Client: My target is a DUF4911 domain-containing protein from a Deltaproteobacteria bacterium: MTNPATTASEASPPRLFVLDDDKPHDVFDVLGAIDGNGAIVRVRSPFLFEIGEELSIRIEQDGVSSDAIARVRAHIGPNDSRITELEISERTEPRAIEG

The starting design is an 89-residue minibinder: MTIEQLIARALRSTSLETKRRALAEAIERIIRRASGVIHPLKRRARRQFRRILEEPERFSEAEVNQLARMAIRLYRFLVARGYIPADPQ

Computed backbone of the complex, before any changes:
């Protein structure tokens, strides 16, 4: 019934958290849009992640949250300013973020 | 001397021994100040820098410079996110 307000509206930037012991940790600056069905996300982080490492993550965008597996796919650029590419899989059904 | 001043010394010094010492001291302070960063973030930071602290002689100048740049990024990130307080000037 509601209007399709989703057209061209990316009102909130995506946020990506590492889940550890079921707690979200804010360790990334998300650089690219999480799109293309969320296949590849580019982030920066001061923490070193190894290529091939799999992380449990939570993705928050547009008032909804989902969990996923992120695999470290590649590092781009020099180590002191590098961009890390995460390959997203096993994304759960989005849920509204509760206050 | 602040953490940022120590890292600057690690980057600018022409003495590899001085670079290693300054970097090691900076890292030790970051880890100590991150006592409020519980859990895996602190463990990952310790692992990331443990080898320069335990086996400094194995690191070249280029490696020390790289680690120093990574250390300052970590420090600033932790301060910006409120995980540790900034050093007083």

What does the site look like?

Consultant: Every structure and change in binding here comes from computation, not measurement. The target offers a hydrophobic patch, V27, P46, F47, L48 and F49, bordered by the acidic D20, D26, D29, E53 and D80. The binder meets it with helices 3 and 4. Each round is compared with the incumbent, the best design so far.

Client: If M70→H goes into the binder, is the complex more or less stable?

Consultant: Less stable, by prediction. M70, on helix 4, rests against the target's L48, N79 and D80. The variant has no reliable pose, so I can only infer that a polar ring fits less well than a nonpolar chain. M70 stays.

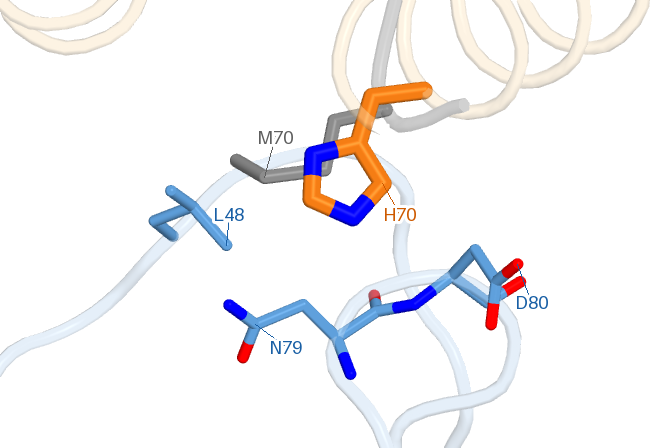
M70→H beside target L48, N79 and D80, with the old side chain gray, the new one orange and target residues blue. Here and below, any dashes link polar atoms that lie close in one sampled model; some don't hold up in repeat predictions, and the text doesn't count them.

Client: Is P40→L harmful or helpful to the complex?

Consultant: Harmful, as modelled. P40, on helix 3, touches the target's D20. With leucine the binder's placement is uncertain, and the contacts don't explain the loss.

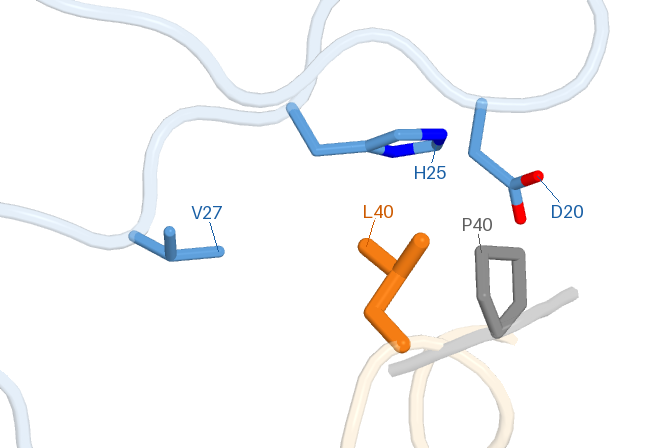
P40→L laid onto the incumbent's pose, near target D20, H25 and V27.

Client: Is binding worse or better with M70→Q + R81→A?

Consultant: Predicted binding is far worse. On helix 4, glutamine makes position 70 polar, while alanine cannot form R81's salt bridges to the target's D26 and D29. No dependable pose emerges, and this round cannot divide the blame.

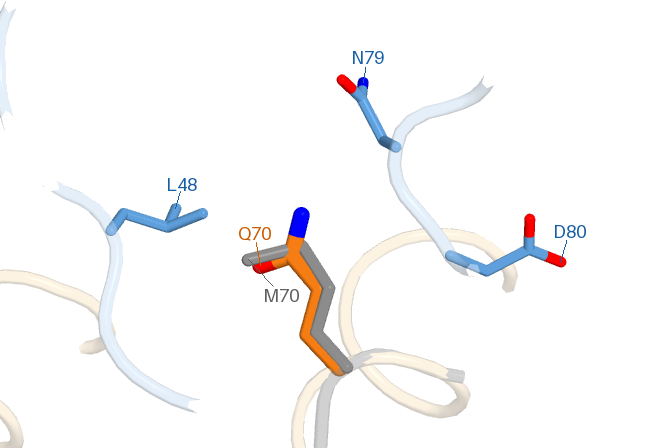
M70→Q with target L48, N79 and D80.

Client: Imagine the incumbent with only F77→S. How does its affinity compare?

Consultant: Expected affinity is lower. The F77 ring, on helix 4, lies against the target's D26, V27 and P46. Serine is probably too small to cover that surface, though its placement is unresolved.

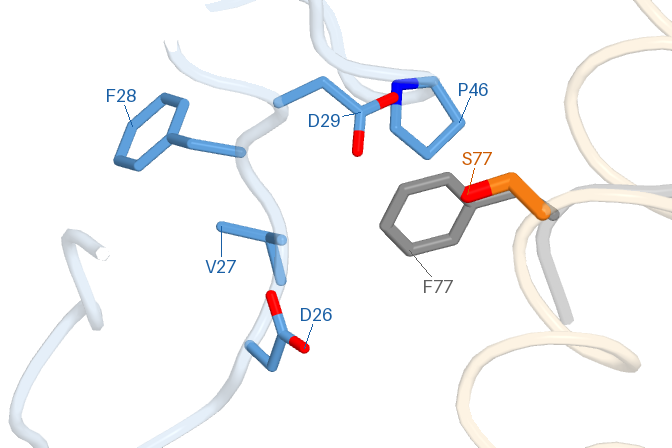
F77→S among target residues including D26, V27 and P46.

Client: Does R81→E make the complex more or less stable?

Consultant: Much less stable, the prediction says. There is no trustworthy pose, but glutamate puts a negative charge where arginine pairs with the target's D26 and D29, so attraction likely becomes repulsion. The starting design remains the incumbent.

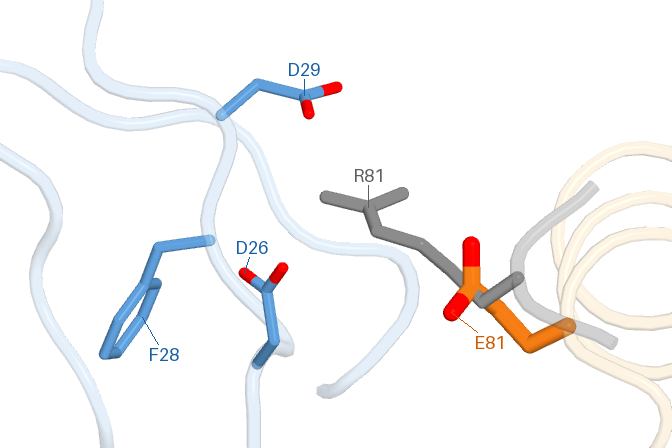
R81→E with target D26, F28 and D29.

Client: Does R73→N harm or help?

Consultant: It is predicted to help greatly, and it carries forward. R73, on helix 4, presses against the target's D80 and hydrogen-bonds to its backbone. Asparagine keeps that bond without the packing, and the binder's Y83 gains a hydrogen bond to the backbone of target D26. The shorter side chain may let the helix settle better, so a nearby acid doesn't always call for arginine.

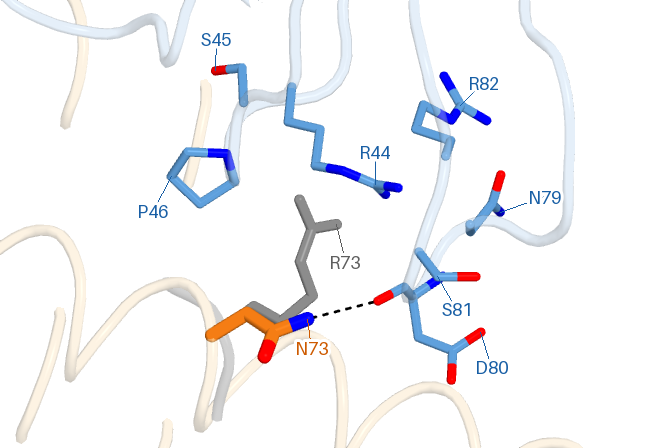
R73→N near target residues including P46, N79 and D80.

Client: With H39→P, is binding worse or better?

Consultant: Better, as computed, so P39 joins the incumbent. Neither residue at this helix 3 position holds a steady contact with the target. Elsewhere, binder L78 gains contact with target F47, while target L48 loses its backbone bond to binder R44 and its contact with M70. Proline may stiffen the start of the helix, but the contacts don't settle the cause.

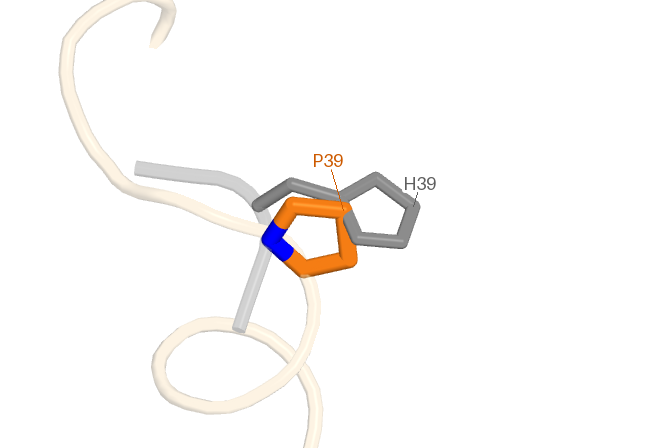
H39→P, with no target residue close enough to draw.

Client: Suppose a version differs only by A45→W + R81→N. What happens to affinity?

Consultant: Predicted affinity falls sharply. A45, on helix 3, sits against target F47, where tryptophan may be too bulky. R81 now also bonds to the backbone of target F28, and asparagine lacks its reach and charge. Either swap could be responsible, and the variant cannot be placed reliably.

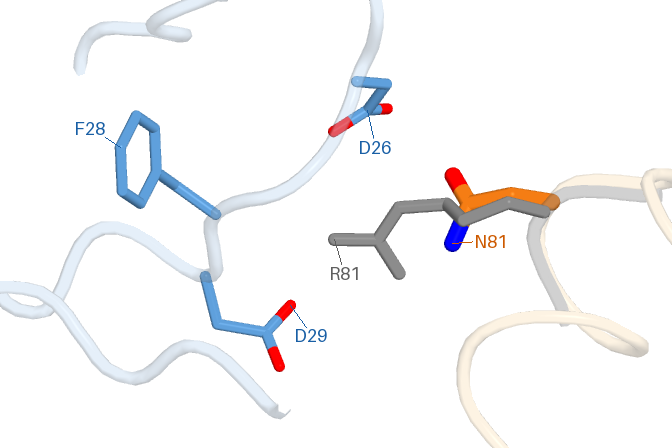
R81→N laid onto the incumbent's pose, beside target D26, F28 and D29.

Client: If I38→M + L74→H go in, is the complex more or less stable?

Consultant: Far less stable in the model. Loop residue I38 touches target D20 and H25, whereas methionine touches only H25. On helix 4, histidine keeps L74's contacts with target P46 and F47 and adds a hydrogen bond to the P46 backbone. Binder L41 loses target V27. Burying a polar ring may cost more than the bond repays, but neither swap is tested alone.

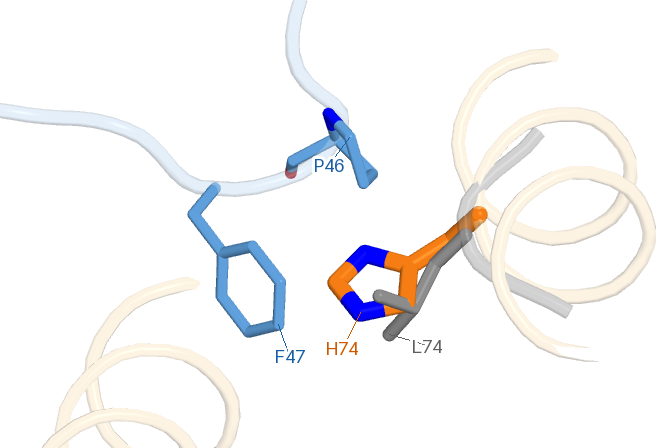
L74→H against target P46 and F47.

Client: Is Q66→V + F77→D harmful or helpful?

Consultant: Very harmful, by prediction. On helix 4, Q66 touches target D80, and F77 covers target D26, V27, F28 and P46. Aspartate near that acidic edge is a plausible culprit, but the pose is uncertain and valine may contribute.

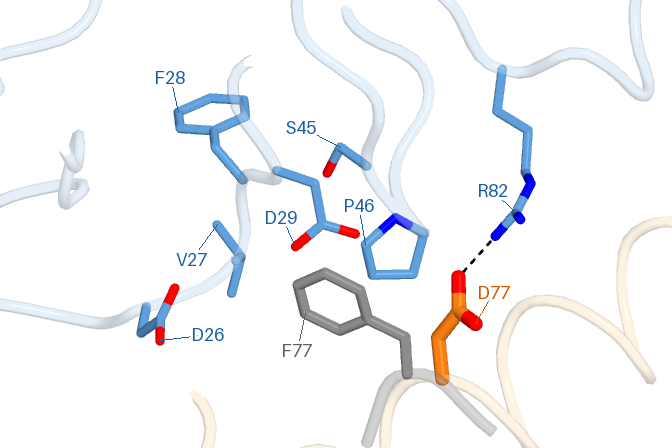
F77→D with target residues including D26, D29 and P46.

Client: Is binding worse or better with L74→W + F77→Y?

Consultant: Computed binding is far worse. L74 and F77 both lean on the target's P46, so enlarging them together may crowd it. Without a credible pose, that remains an inference.

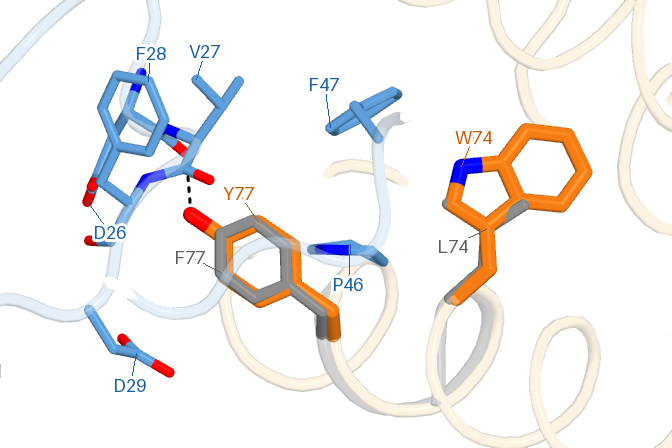
L74→W + F77→Y near target residues including V27, P46 and F47.

Client: Picture the incumbent with just A34→I + K42→G. How does affinity compare?

Consultant: It is predicted to be higher, and both swaps are kept. Position 34, on helix 2, and position 42, on helix 3, make no lasting target contact before or after. However, binder R44 regains its bond to the backbone of target L48, and binder Q48 now meets target F47. The effect looks indirect, perhaps a shift of helix 3, and the credit belongs to the pair.

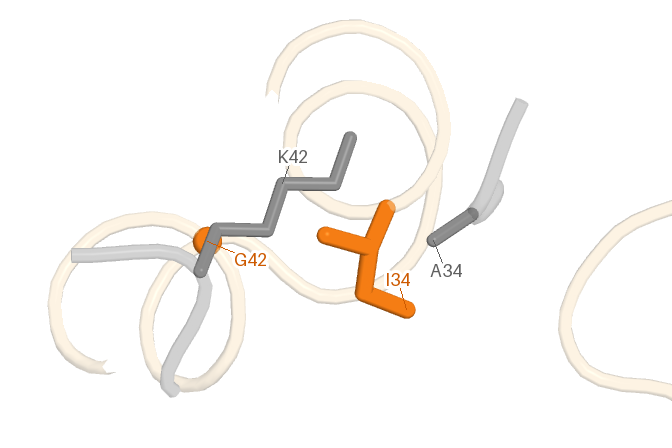
A34→I + K42→G, with no target residue near enough to show.

Client: Would M70→V leave the complex more or less stable?

Consultant: About equally stable, as modelled, so M70 stays. Valine keeps methionine's contacts with target N79 and D80, and binder Q66 also reaches N79. A smaller nonpolar side chain seems sufficient here.

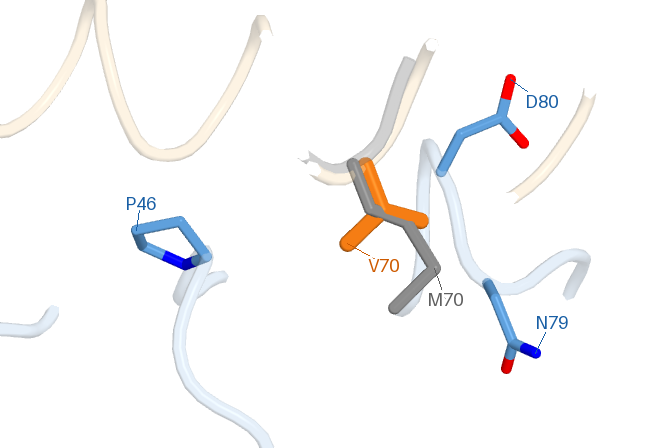
M70→V with target P46, N79 and D80.

Client: Does F77→D + L78→F harm or help the complex?

Consultant: The predicted harm is large. Aspartate retains target P46 but loses D26 and V27, and sits near the like-charged D29. Next along helix 4, phenylalanine adds target P46 to L78's contact with F47. Binder R81 gains target V27, but hydrogen bonds from binder R44, Q48 and R81 to the target backbone at L48, P46 and F28 disappear. Charge repulsion may unsettle the interface, although F78's share is unknown.

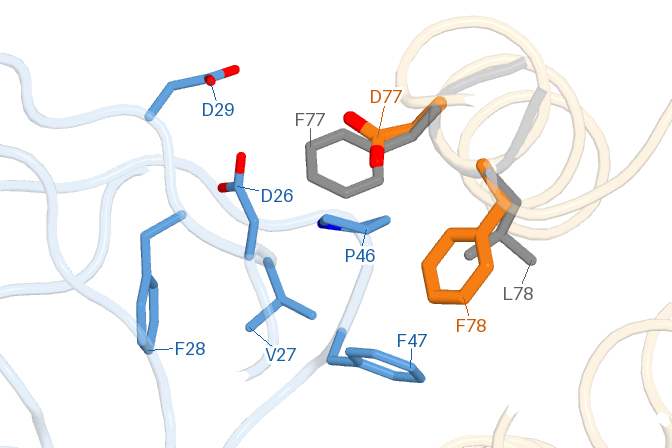
F77→D + L78→F beside target residues including D29, P46 and F47.

Client: Is binding worse or better with R81→A alone?

Consultant: Worse, the model indicates. Alanine gives up the salt bridges to target D26 and D29 and the bond to the F28 backbone, with no steady contact in return. Binder L78 also loses target F47. This suggests that arginine's length and charge matter.

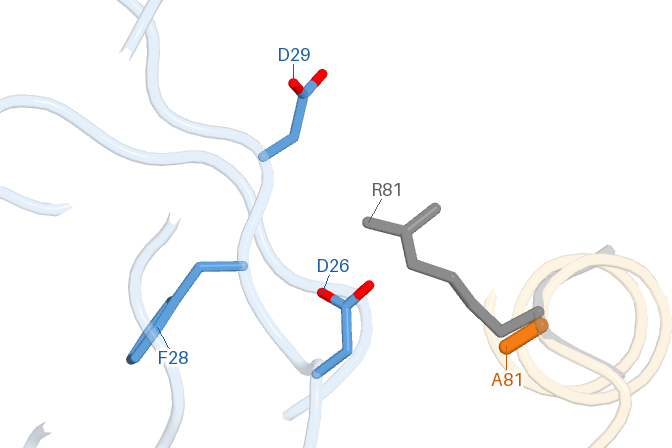
R81→A near target D26, F28 and D29.

Client: Imagine changing only F77→Y + R81→W. Where does affinity land?

Consultant: Far below the incumbent's, by prediction. Tyrosine keeps only target P46, losing D26 and V27. Tryptophan lies against those target residues but supplies neither arginine's salt bridges nor its backbone bond, and binder L78 loses target F47. The rings may compete for the same surface.

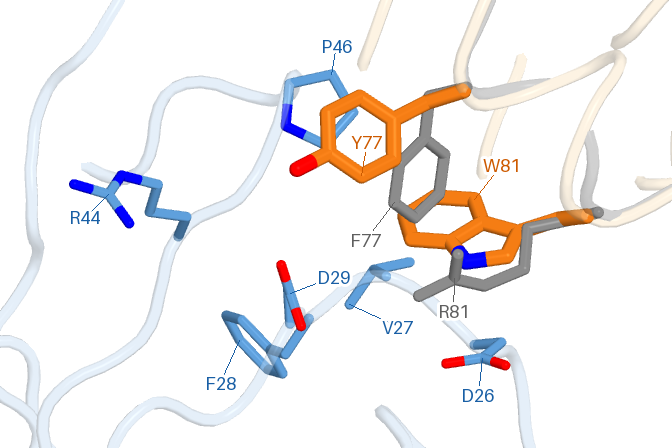
F77→Y + R81→W among target residues including D26, V27, D29 and P46.

Client: If P40→E goes in, is the complex more or less stable?

Consultant: Computed stability is about the same, so P40 stays. Glutamate still touches target D20, while binder Y83 stops resting against target D26. The contacts don't explain why an acid is tolerated here when leucine fares worse in the starting design.

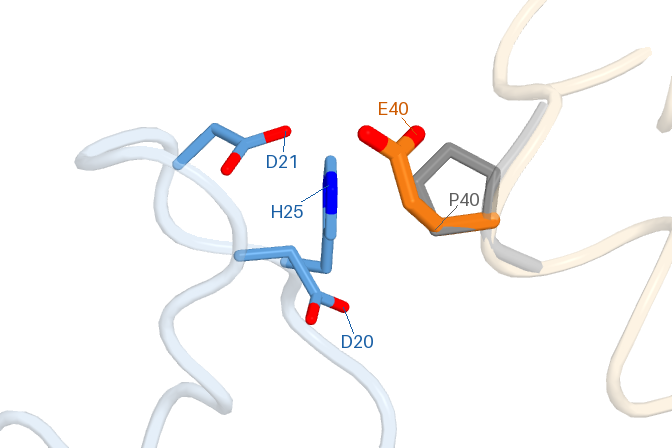
P40→E with target D20, D21 and H25.

Client: Which design comes out best overall?

Consultant: The one carrying A34→I + H39→P + K42→G + R73→N, predicted to bind far better than the start, with a confidently modelled interface: MTIEQLIARALRSTSLETKRRALAEAIERIIRRISGVIPPLGRRARRQFRRILEEPERFSEAEVNQLARMAINLYRFLVARGYIPADPQ

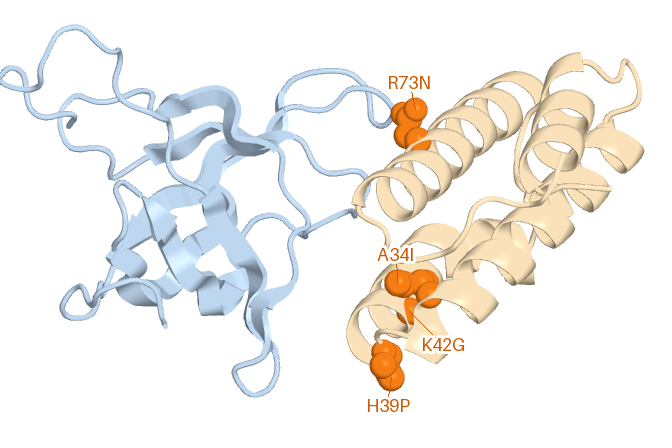
The whole final complex, with the target pale blue, the binder pale orange and side chains that differ from the start as orange spheres.

Client: So what does this target want from a binder?

Consultant: The predictions favor a nonpolar center, with binder L41, L74, F77 and L78 covering target V27, P46 and F47. Every variant that replaces F77 fares worse. At the rim, they favor arginine at 81 for target D26 and D29, and asparagine over arginine at 73 for the D80 backbone. Binder R44 and R69 form salt bridges to target E53 and D80, and Q48 bonds to the target backbone, though no swap tests these.

Position 70 accepts methionine or valine, and position 40 proline or glutamate. Away from the contacts, the predictions favor P39 and the I34 and G42 pair. They argue against shrinking F77, removing or reversing the charge at 81, histidine at 70 and leucine at 40. On the weaker evidence of paired swaps, they also discourage aspartate or tyrosine at 77 and polar or bulky rings at 74.